Side-chain variants of a minibinder against YecD

The target is the isochorismatase family protein YecD from Amycolatopsis.

Target sequence: MIFSPATTALVLVDLQARTLGMLPWEPYSGERVAAVALELRAAFHAAGARVFVVQHDYPDGEGAELVFTLDEREKLITKRTVGAFHQTGLDEELRAANAKTVVFAGIATNFGVESSLRAALDLGYEVVAVSDAMTSIDAGSHEVAVSKIFPQLGRVVTAAELLGAQP

Starting minibinder sequence: LKKQVKKLKKAIRMVRDAIVMHAKAHGLSADDDDDEDDEDDDEVTRWRKEFLRLLKKKLRKLKKAYRKAKREYDRQ

Predicted structure:
């Protein structure tokens, strides 16, 4: 583990049945992103670090379920806009958990994830993007975000790097 | 080739459906023409328009790839 569990929180964005299956995501499938995000989730719980689960409010309810069972140690945040912070209470929850660094995973890299990451930065958090735990409409848009944009905002790591595993 | 053509056809349908849903949800046009940025647009509106542009671009790329793969398959 290469993060401070007491002050680092994981935010999982939109890991819902509909989100995973709504587009031919690239470079990673929705299922692959969910699998990596769930590995991060397990590791954060094992370290005693907080996990926040963000879901998009799909008004018709179709496919809105999370692809995993919410854990009692987690907080569920419902968003109605692109980003996870606008009128959701996420900032208040993160501060109550003493979070100083926020780690992002989920869908989509240059949409809900990026919007949330930029909002967190403006709110004073250090931000970390897990590049193999997110995906986009196309591989090019993902690559621009993780290689050109996010490194200027915070740290970009793989799940293996974050969890301390060597390649 | 038959598997590639089927995969592209499915991807086209998925992206087309996403375009219609996104445009409807946010009062944007699902037509091939992209909505233009308005200098008065707030950040959320700009993100919604850009996401739609990326979807439409993806659809055009998929259609091009499909036509190529279909021609190659039909030549066999």
């Amino acid at each position: 583990m290469i993060f401070s569990p007491a002050t680092t929180a994981l935010v999982l964005v939109d890991l819902q049945a509909r989100t995973l299956g709504m587009l031919p995501w690239e470079p990673y499938s929705g299922e692959r992103v969910a699998a990596v995000a769930l590995e991060l989730r397990a590791a954060f719980h094992a370290a005693g670090a907080r996990v926040f689960v963000v879901q998009h409010d799909y008004p018709d309810g179709e496919g809105a379920e999370l692809v995993f069972t919410l854990d009692e140690r987690e907080k569920l945040i419902t968003k109605r806009t692109v980003g996870a912070f606008h009128q959701t209470g996420l900032d208040e929850e993160l501060r109550a958990a003493n979070a100083k660094t926020v780690v992002f995973a989920g869908i989509a890299t240059n949409f809900g994830v990026e919007s949330s990451l930029r909002a967190a930065l403006d709110l004073g958090y250090e931000v970390v993007a897990v590049s193999d735990a997110m995906t986009s409409i196309d591989a090019g848009s993902h690559e621009v975000a993780v290689s050109k944009i996010f490194p200027q905002l915070g740290r970009v790591v793989t799940a293996a790097e974050l969890l301390g595993a060597q390649p | 080739l038959k598997k590639q053509v089927k995969k592209l056809k499915k991807a086209i349908r998925m992206v087309r459906d996403a375009i219609v849903m996104h445009a409807k949800a946010h009062g944007l046009s699902a037509d091939d023409d992209d909505d233009e940025d308005d200098e008065d647009d707030d950040e959320v509106t700009r993100w919604r328009k850009e996401f739609l542009r990326l979807l439409k671009k993806k659809l055009r790329k998929l259609k091009k790839a499909y036509r190529k793969a279909k021609r190659e398959y039909d030549r066999q």

Every structure here is a model, and every verdict on binding is a prediction computed from it, not a measurement.

The first trial examines the binder swaps A11V and K58Y, and the predicted result is a loss of binding relative to the starting design. Originally, Ala11 rests against the target's Pro24, while Lys58 forms a salt bridge with target Glu26 and lies against Ile137. The variant cannot be placed reliably. Tyrosine lacks the charge for that bridge, which may matter, but the swaps are not tested separately.

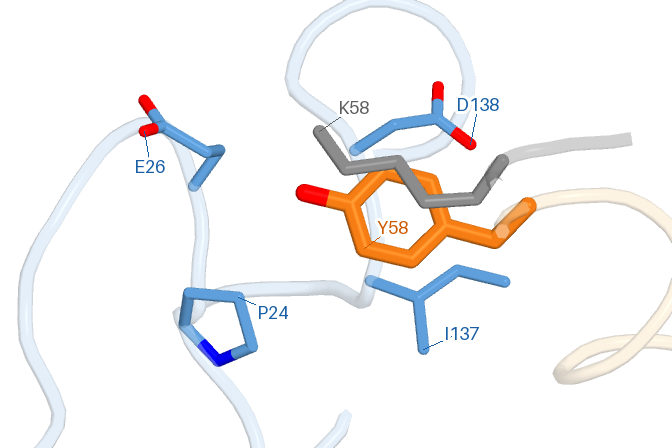
K58Y near target Pro24, Glu26, Ile137 and Asp138, with the old side chain gray, the new one orange and target residues blue. Only one of the repeated predictions is pictured each time, with dashes for its possible hydrogen bonds; the text counts only contacts that most of the models share.

All told, the F51I and K58Y variant is predicted to bind more weakly than the running best, still the starting design. Besides replacing the lysine, it removes the Phe51 ring from target Phe111 and Ile137. No dependable arrangement emerges, and either swap could be responsible.

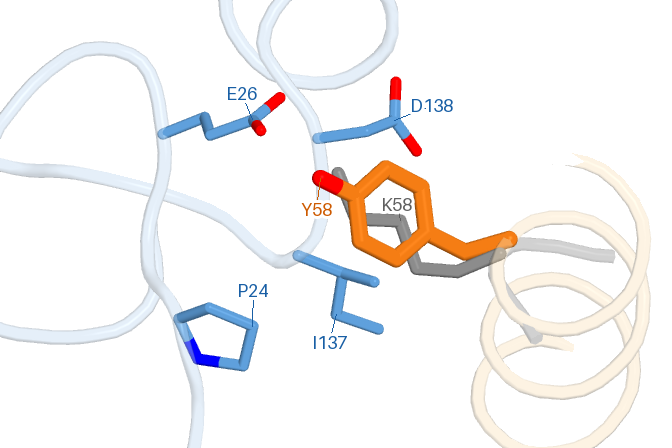
K58Y, overlaid on the earlier design's pose, with target Pro24, Glu26, Ile137 and Asp138.

With M14S in the binder, predicted binding worsens. Met14 covers the target's Leu23 and Pro24, and the serine variant has no well-defined position on the target. A short, polar side chain probably makes a poor partner for this nonpolar stretch of loop.

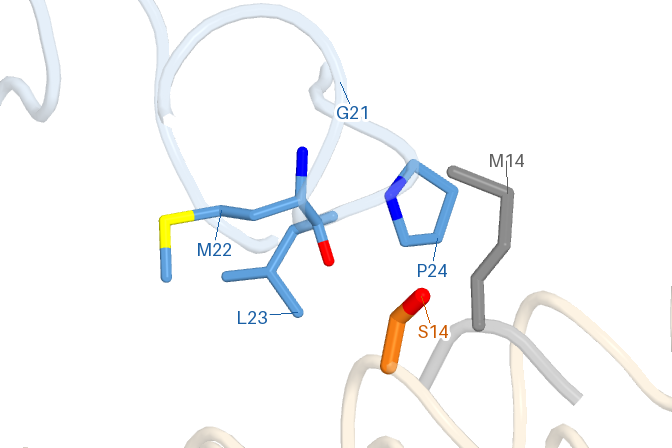
M14S beside target Gly21, Met22, Leu23 and Pro24.

The computed verdict on M14Y with V15T is reduced binding. Met14 and Val15 both meet target Pro24, and the variant's contacts cannot be assigned. A rigid ring may fit less well than flexible methionine, or threonine's hydroxyl may be unwelcome; this trial cannot tell which.

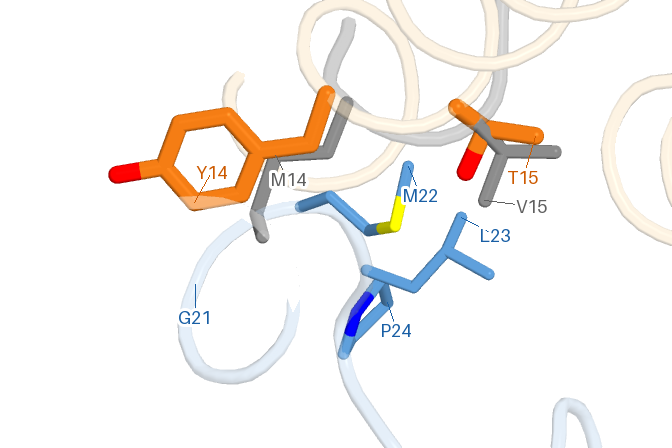
M14Y and V15T beside target Gly21, Met22, Leu23 and Pro24.

Under F51Y, modelled binding deteriorates versus the running best. Phe51 sits against target Phe111 and Ile137, and adding just a hydroxyl leaves the docking uncertain. A likely reason is the cost of burying a polar group among hydrophobic side chains.

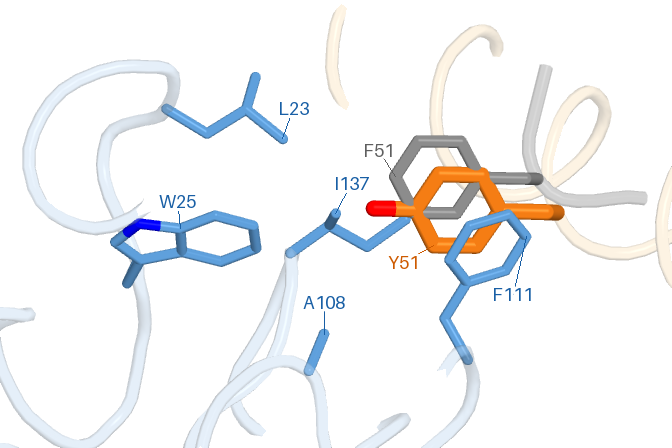
F51Y among target Leu23, Trp25, Ala108, Phe111 and Ile137.

For the W47Q and L55W variant, the predicted affinity declines. Trp47 spreads across target Asn110, Phe111, Glu114 and Ser115, while Leu55 touches target Leu23 and Ile137. The variant yields no trustworthy complex. Glutamine may cover too little surface, or the new tryptophan may crowd its site.

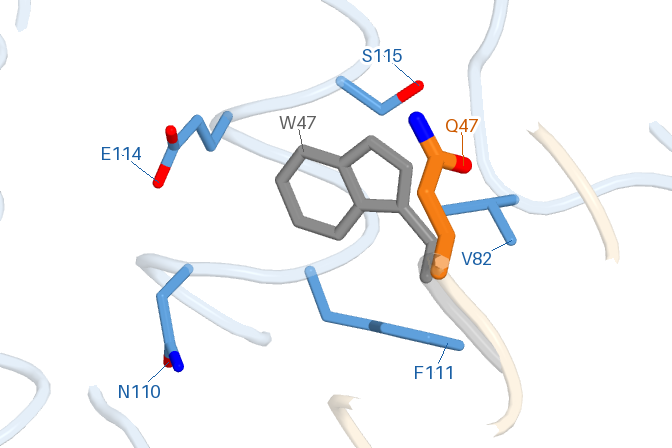
W47Q, overlaid on the earlier design's pose, with target Val82, Asn110, Phe111, Glu114 and Ser115.

The next trial examines A18T with F51R, and the prediction is a loss relative to the running best. Ala18 lies against target Leu23, and Phe51 against target Phe111 and Ile137. The variant's placement is unresolved. A charge at that hydrophobic site is a plausible liability, although the bulkier threonine may contribute.

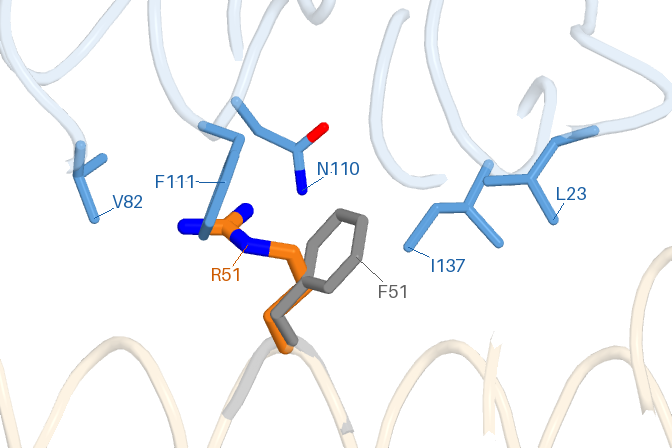
F51R, overlaid on the earlier design's pose, with target Leu23, Val82, Asn110, Phe111 and Ile137.

Taken together, M14L and L55Y are expected to weaken binding. Met14 and Leu55 converge on target Leu23 from different binder helices, and their replacements give no reliable binding mode. Leucine preserves hydrophobicity but adds a branch, and tyrosine adds bulk, so the problem may be shape at either position.

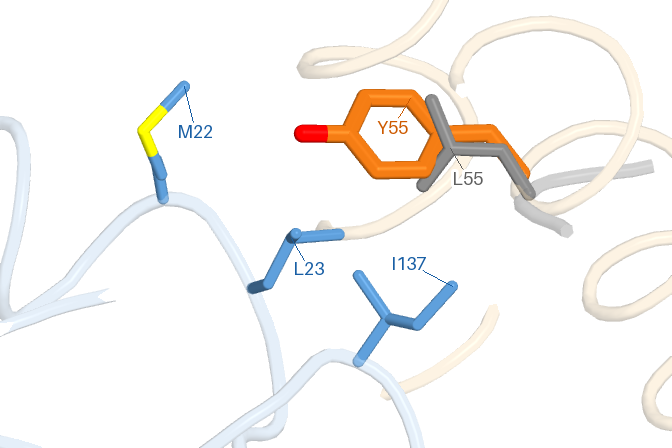
L55Y beside target Met22, Leu23 and Ile137.

With D31S in the binder, predicted binding improves greatly, and the swap is carried forward in a new running best. Position 31 lies in a binder loop, where neither aspartate nor serine keeps in contact with the target. Elsewhere, the binder's Lys58 gains a contact with target Pro24, but this hardly explains so large a change. Removing a charge from a very acidic loop may help indirectly.

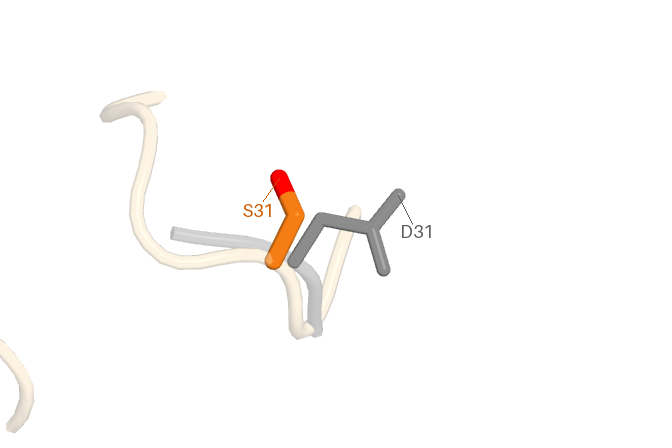
D31S, with no target residue near enough to be drawn.

The computed verdict on M14R is sharply reduced binding against the new running best. Met14 still lies over target Leu23 and Pro24, whereas the arginine variant finds no convincing placement. Arginine is long and serine short, so their shared result suggests that this site needs nonpolar character and that reach is not enough.

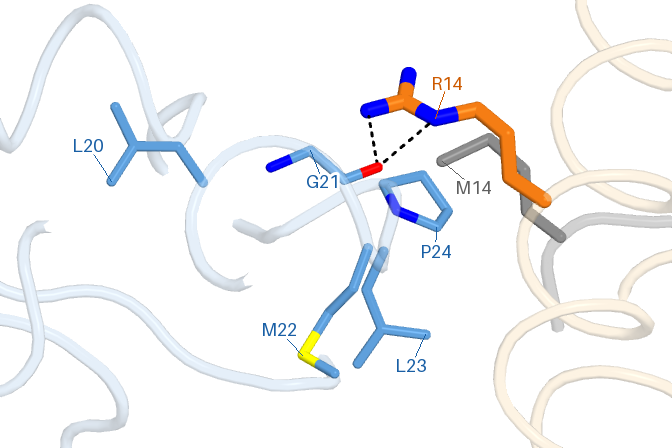
M14R beside target Leu20, Gly21, Met22, Leu23 and Pro24.

Under W47S with L55F, modelled binding deteriorates severely. In the running best, Trp47 contacts target Val82, Phe111, Glu114 and Ser115, and Leu55 spans target Leu23 and Ile137. The new complex is too uncertain to read. As with W47Q and L55W, one position loses a broad ring while the other gains an aromatic group, so their effects remain entangled.

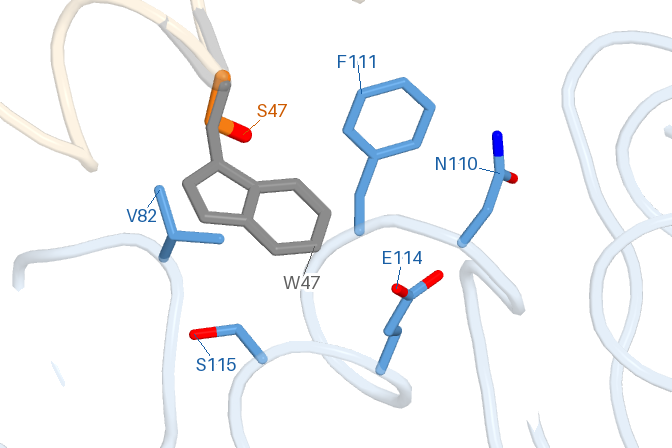
W47S, overlaid on the earlier design's pose, with target Val82, Asn110, Phe111, Glu114 and Ser115.

For the E50A variant, the predicted affinity declines steeply. Glu50 leans on target Phe111, and with alanine the binder cannot be positioned with confidence. Glutamate's methylene groups may supply packing that a methyl cannot, though this contact alone does not clearly account for the size of the loss.

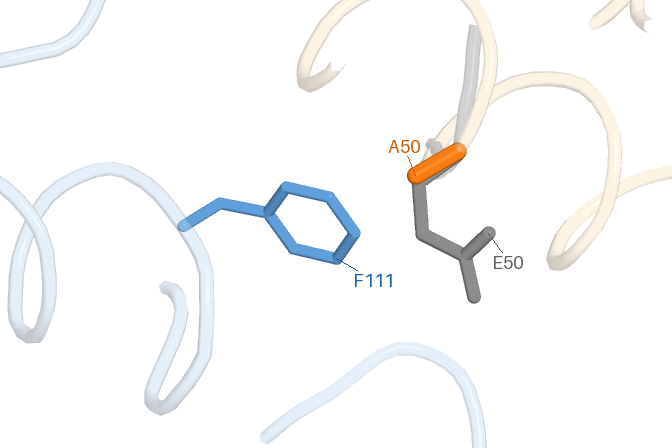
E50A, overlaid on the earlier design's pose, with target Phe111.

When V44E and L54H are examined together, the predicted result is a gain over the running best. Val44 only grazes target Thr81 and Val82, whereas Glu44 settles against both and hydrogen-bonds to the Val82 backbone. His54 keeps the leucine's contacts with target Phe111 and Ile137 and adds a hydrogen bond to Ser141. The binder's Arg48 also comes to touch target Val82. Each swap adds a polar interaction without sacrificing packing, so either may contribute. Both are carried forward with D31S.

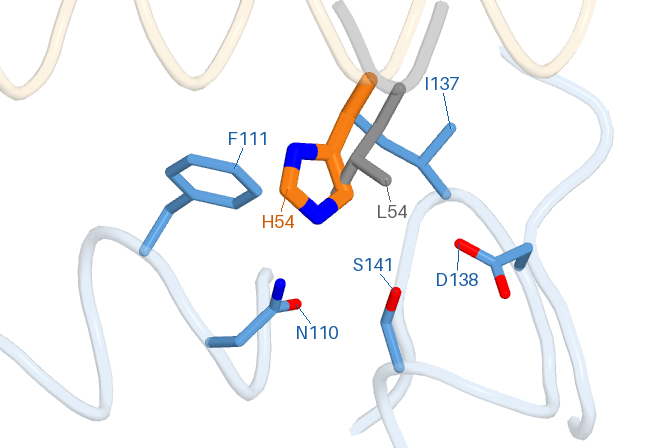
L54H among target Asn110, Phe111, Ile137, Asp138 and Ser141.

Overall, the W47I and H54I variant is predicted to bind far more weakly than this running best. Ile47 retains target Val82 and Phe111 but no longer reaches Ser115. Ile54 keeps target Ile137, giving up Phe111 and the hydrogen bond to Ser141. The binder's Glu50 also parts from target Phe111. Hydrophobicity alone therefore seems insufficient at one or both swapped positions.

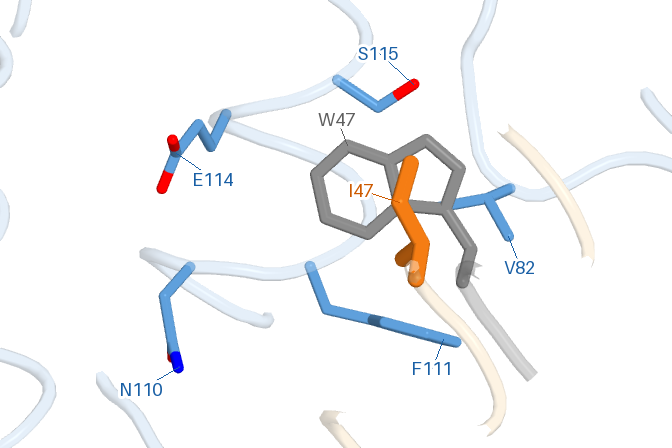
W47I among target Val82, Asn110, Phe111, Glu114 and Ser115.

With E44D and K58Y in the binder, predicted binding worsens greatly. In the running best, Glu44 bonds to the backbone of target Val82, while Lys58 touches target Pro24 and Ile137, pairs with Glu26 and hydrogen-bonds to the Ile137 backbone. The variant has no credible docked structure. Aspartate may be too short to reach its partner, and tyrosine cannot reproduce the salt bridge.

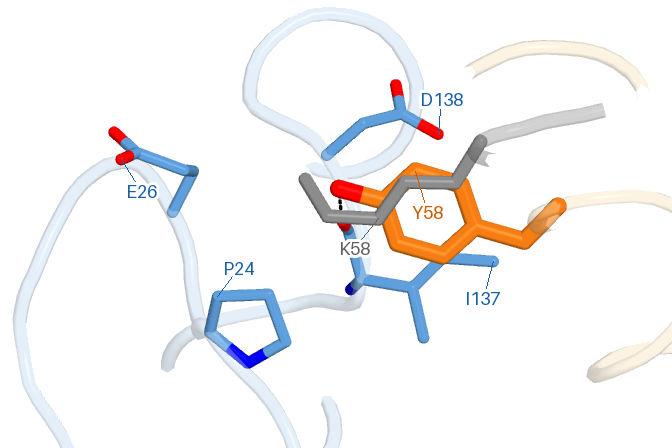
K58Y near target Pro24, Glu26, Ile137 and Asp138.

The computed verdict on V15T with H54E is essentially unchanged binding, and neither swap is kept. Thr15 only brushes target Pro24, where valine rests firmly. Glu54 preserves the histidine's contacts with target Phe111, Ile137 and Ser141 and adds a hydrogen bond to Asn110. Binder Lys58 gains a hydrogen bond to the target's Pro24 backbone, and binder Lys61 a salt bridge with target Asp138. These additions may offset the looser contact at position 15, or each change may matter little.

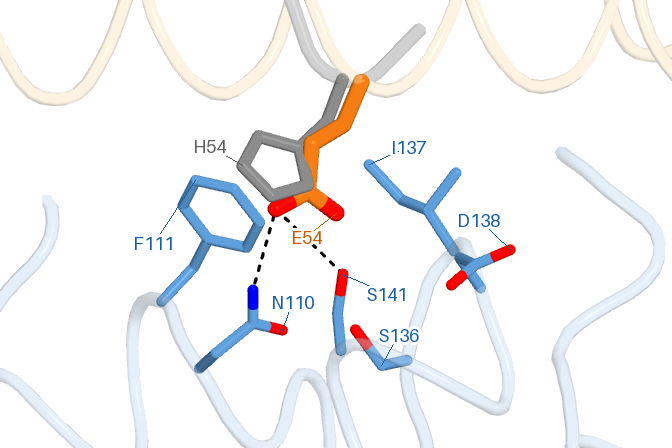
H54E among target Asn110, Phe111, Ser136, Ile137, Asp138 and Ser141.

Under E44R with H54R, modelled binding deteriorates versus the running best. Arg44 touches target Thr81 but loses both the packing and the backbone bond at Val82, from which binder Arg48 also withdraws. Arg54 maintains the contacts with target Phe111, Ile137 and Ser141, and binder Lys58 gains a hydrogen bond to the target's Pro24 backbone. The lost contacts cluster around position 44, although the trial does not isolate that swap.

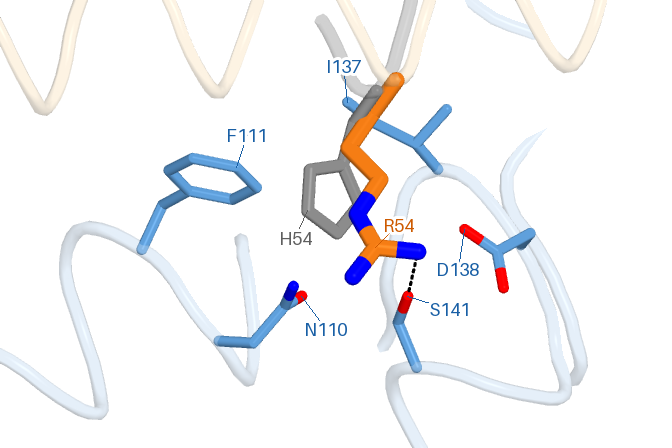
H54R among target Asn110, Phe111, Ile137, Asp138 and Ser141.

For the L55I variant, the predicted affinity holds roughly steady, and leucine is retained. Isoleucine meets the same target residues, Leu23 and Ile137. Binder Met14 additionally reaches target Met22, and binder Lys58 bonds to the target's Pro24 backbone, without evident benefit. The site appears to tolerate a change in branching when size and hydrophobicity are conserved.

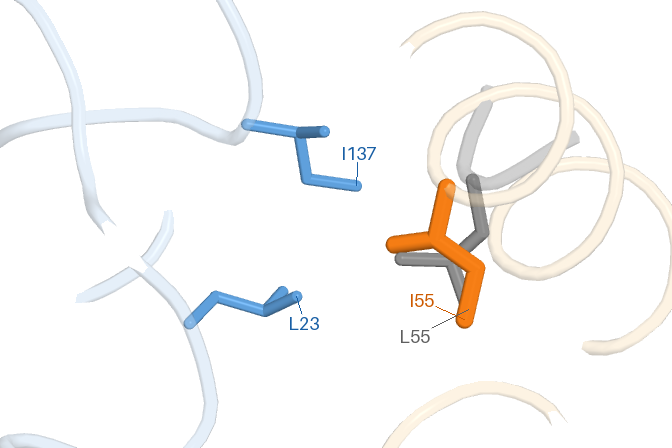
L55I beside target Leu23 and Ile137.

The best design overall carries D31S, V44E and L54H. Its interface is modelled with confidence, and it is predicted to bind far better than the starting design.

Final sequence: LKKQVKKLKKAIRMVRDAIVMHAKAHGLSASDDDDEDDEDDDEETRWRKEFLRHLKKKLRKLKKAYRKAKREYDRQ

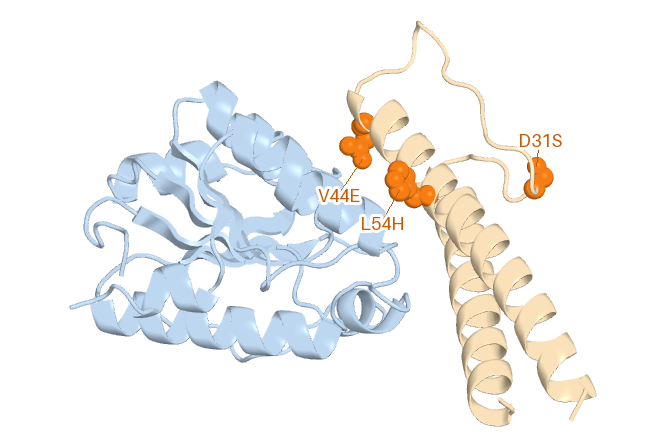
The whole final complex, with the target pale blue, the binder pale orange and the side chains that differ from the start as orange spheres.

Against YecD, the predictions favor a binder that covers the target's nonpolar loop residues Leu23, Pro24, Val82, Phe111 and Ile137. On the binder's first helix, this means flexible, nonpolar Met14 supported by the smaller Val15 and Ala18. On the second, it means aromatic Trp47 and Phe51, glutamate at position 50, and leucine or isoleucine at 55. Around this core, the models favor Glu44 reaching the target's Val82 backbone and Lys58 pairing with target Glu26. Binder position 54 appears suited to a side chain that both packs and hydrogen-bonds to target Ser141, as histidine and glutamate do. Away from the interface, serine is preferred to aspartate at binder position 31.

Single swaps in the binder argue against serine or arginine at 14, alanine at 50 and tyrosine at 51. Less directly, because the evidence comes from paired swaps, the predictions also discourage shrinking Trp47, placing an aromatic ring at 55, exchanging Lys58 for tyrosine, and shortening Glu44 or reversing its charge.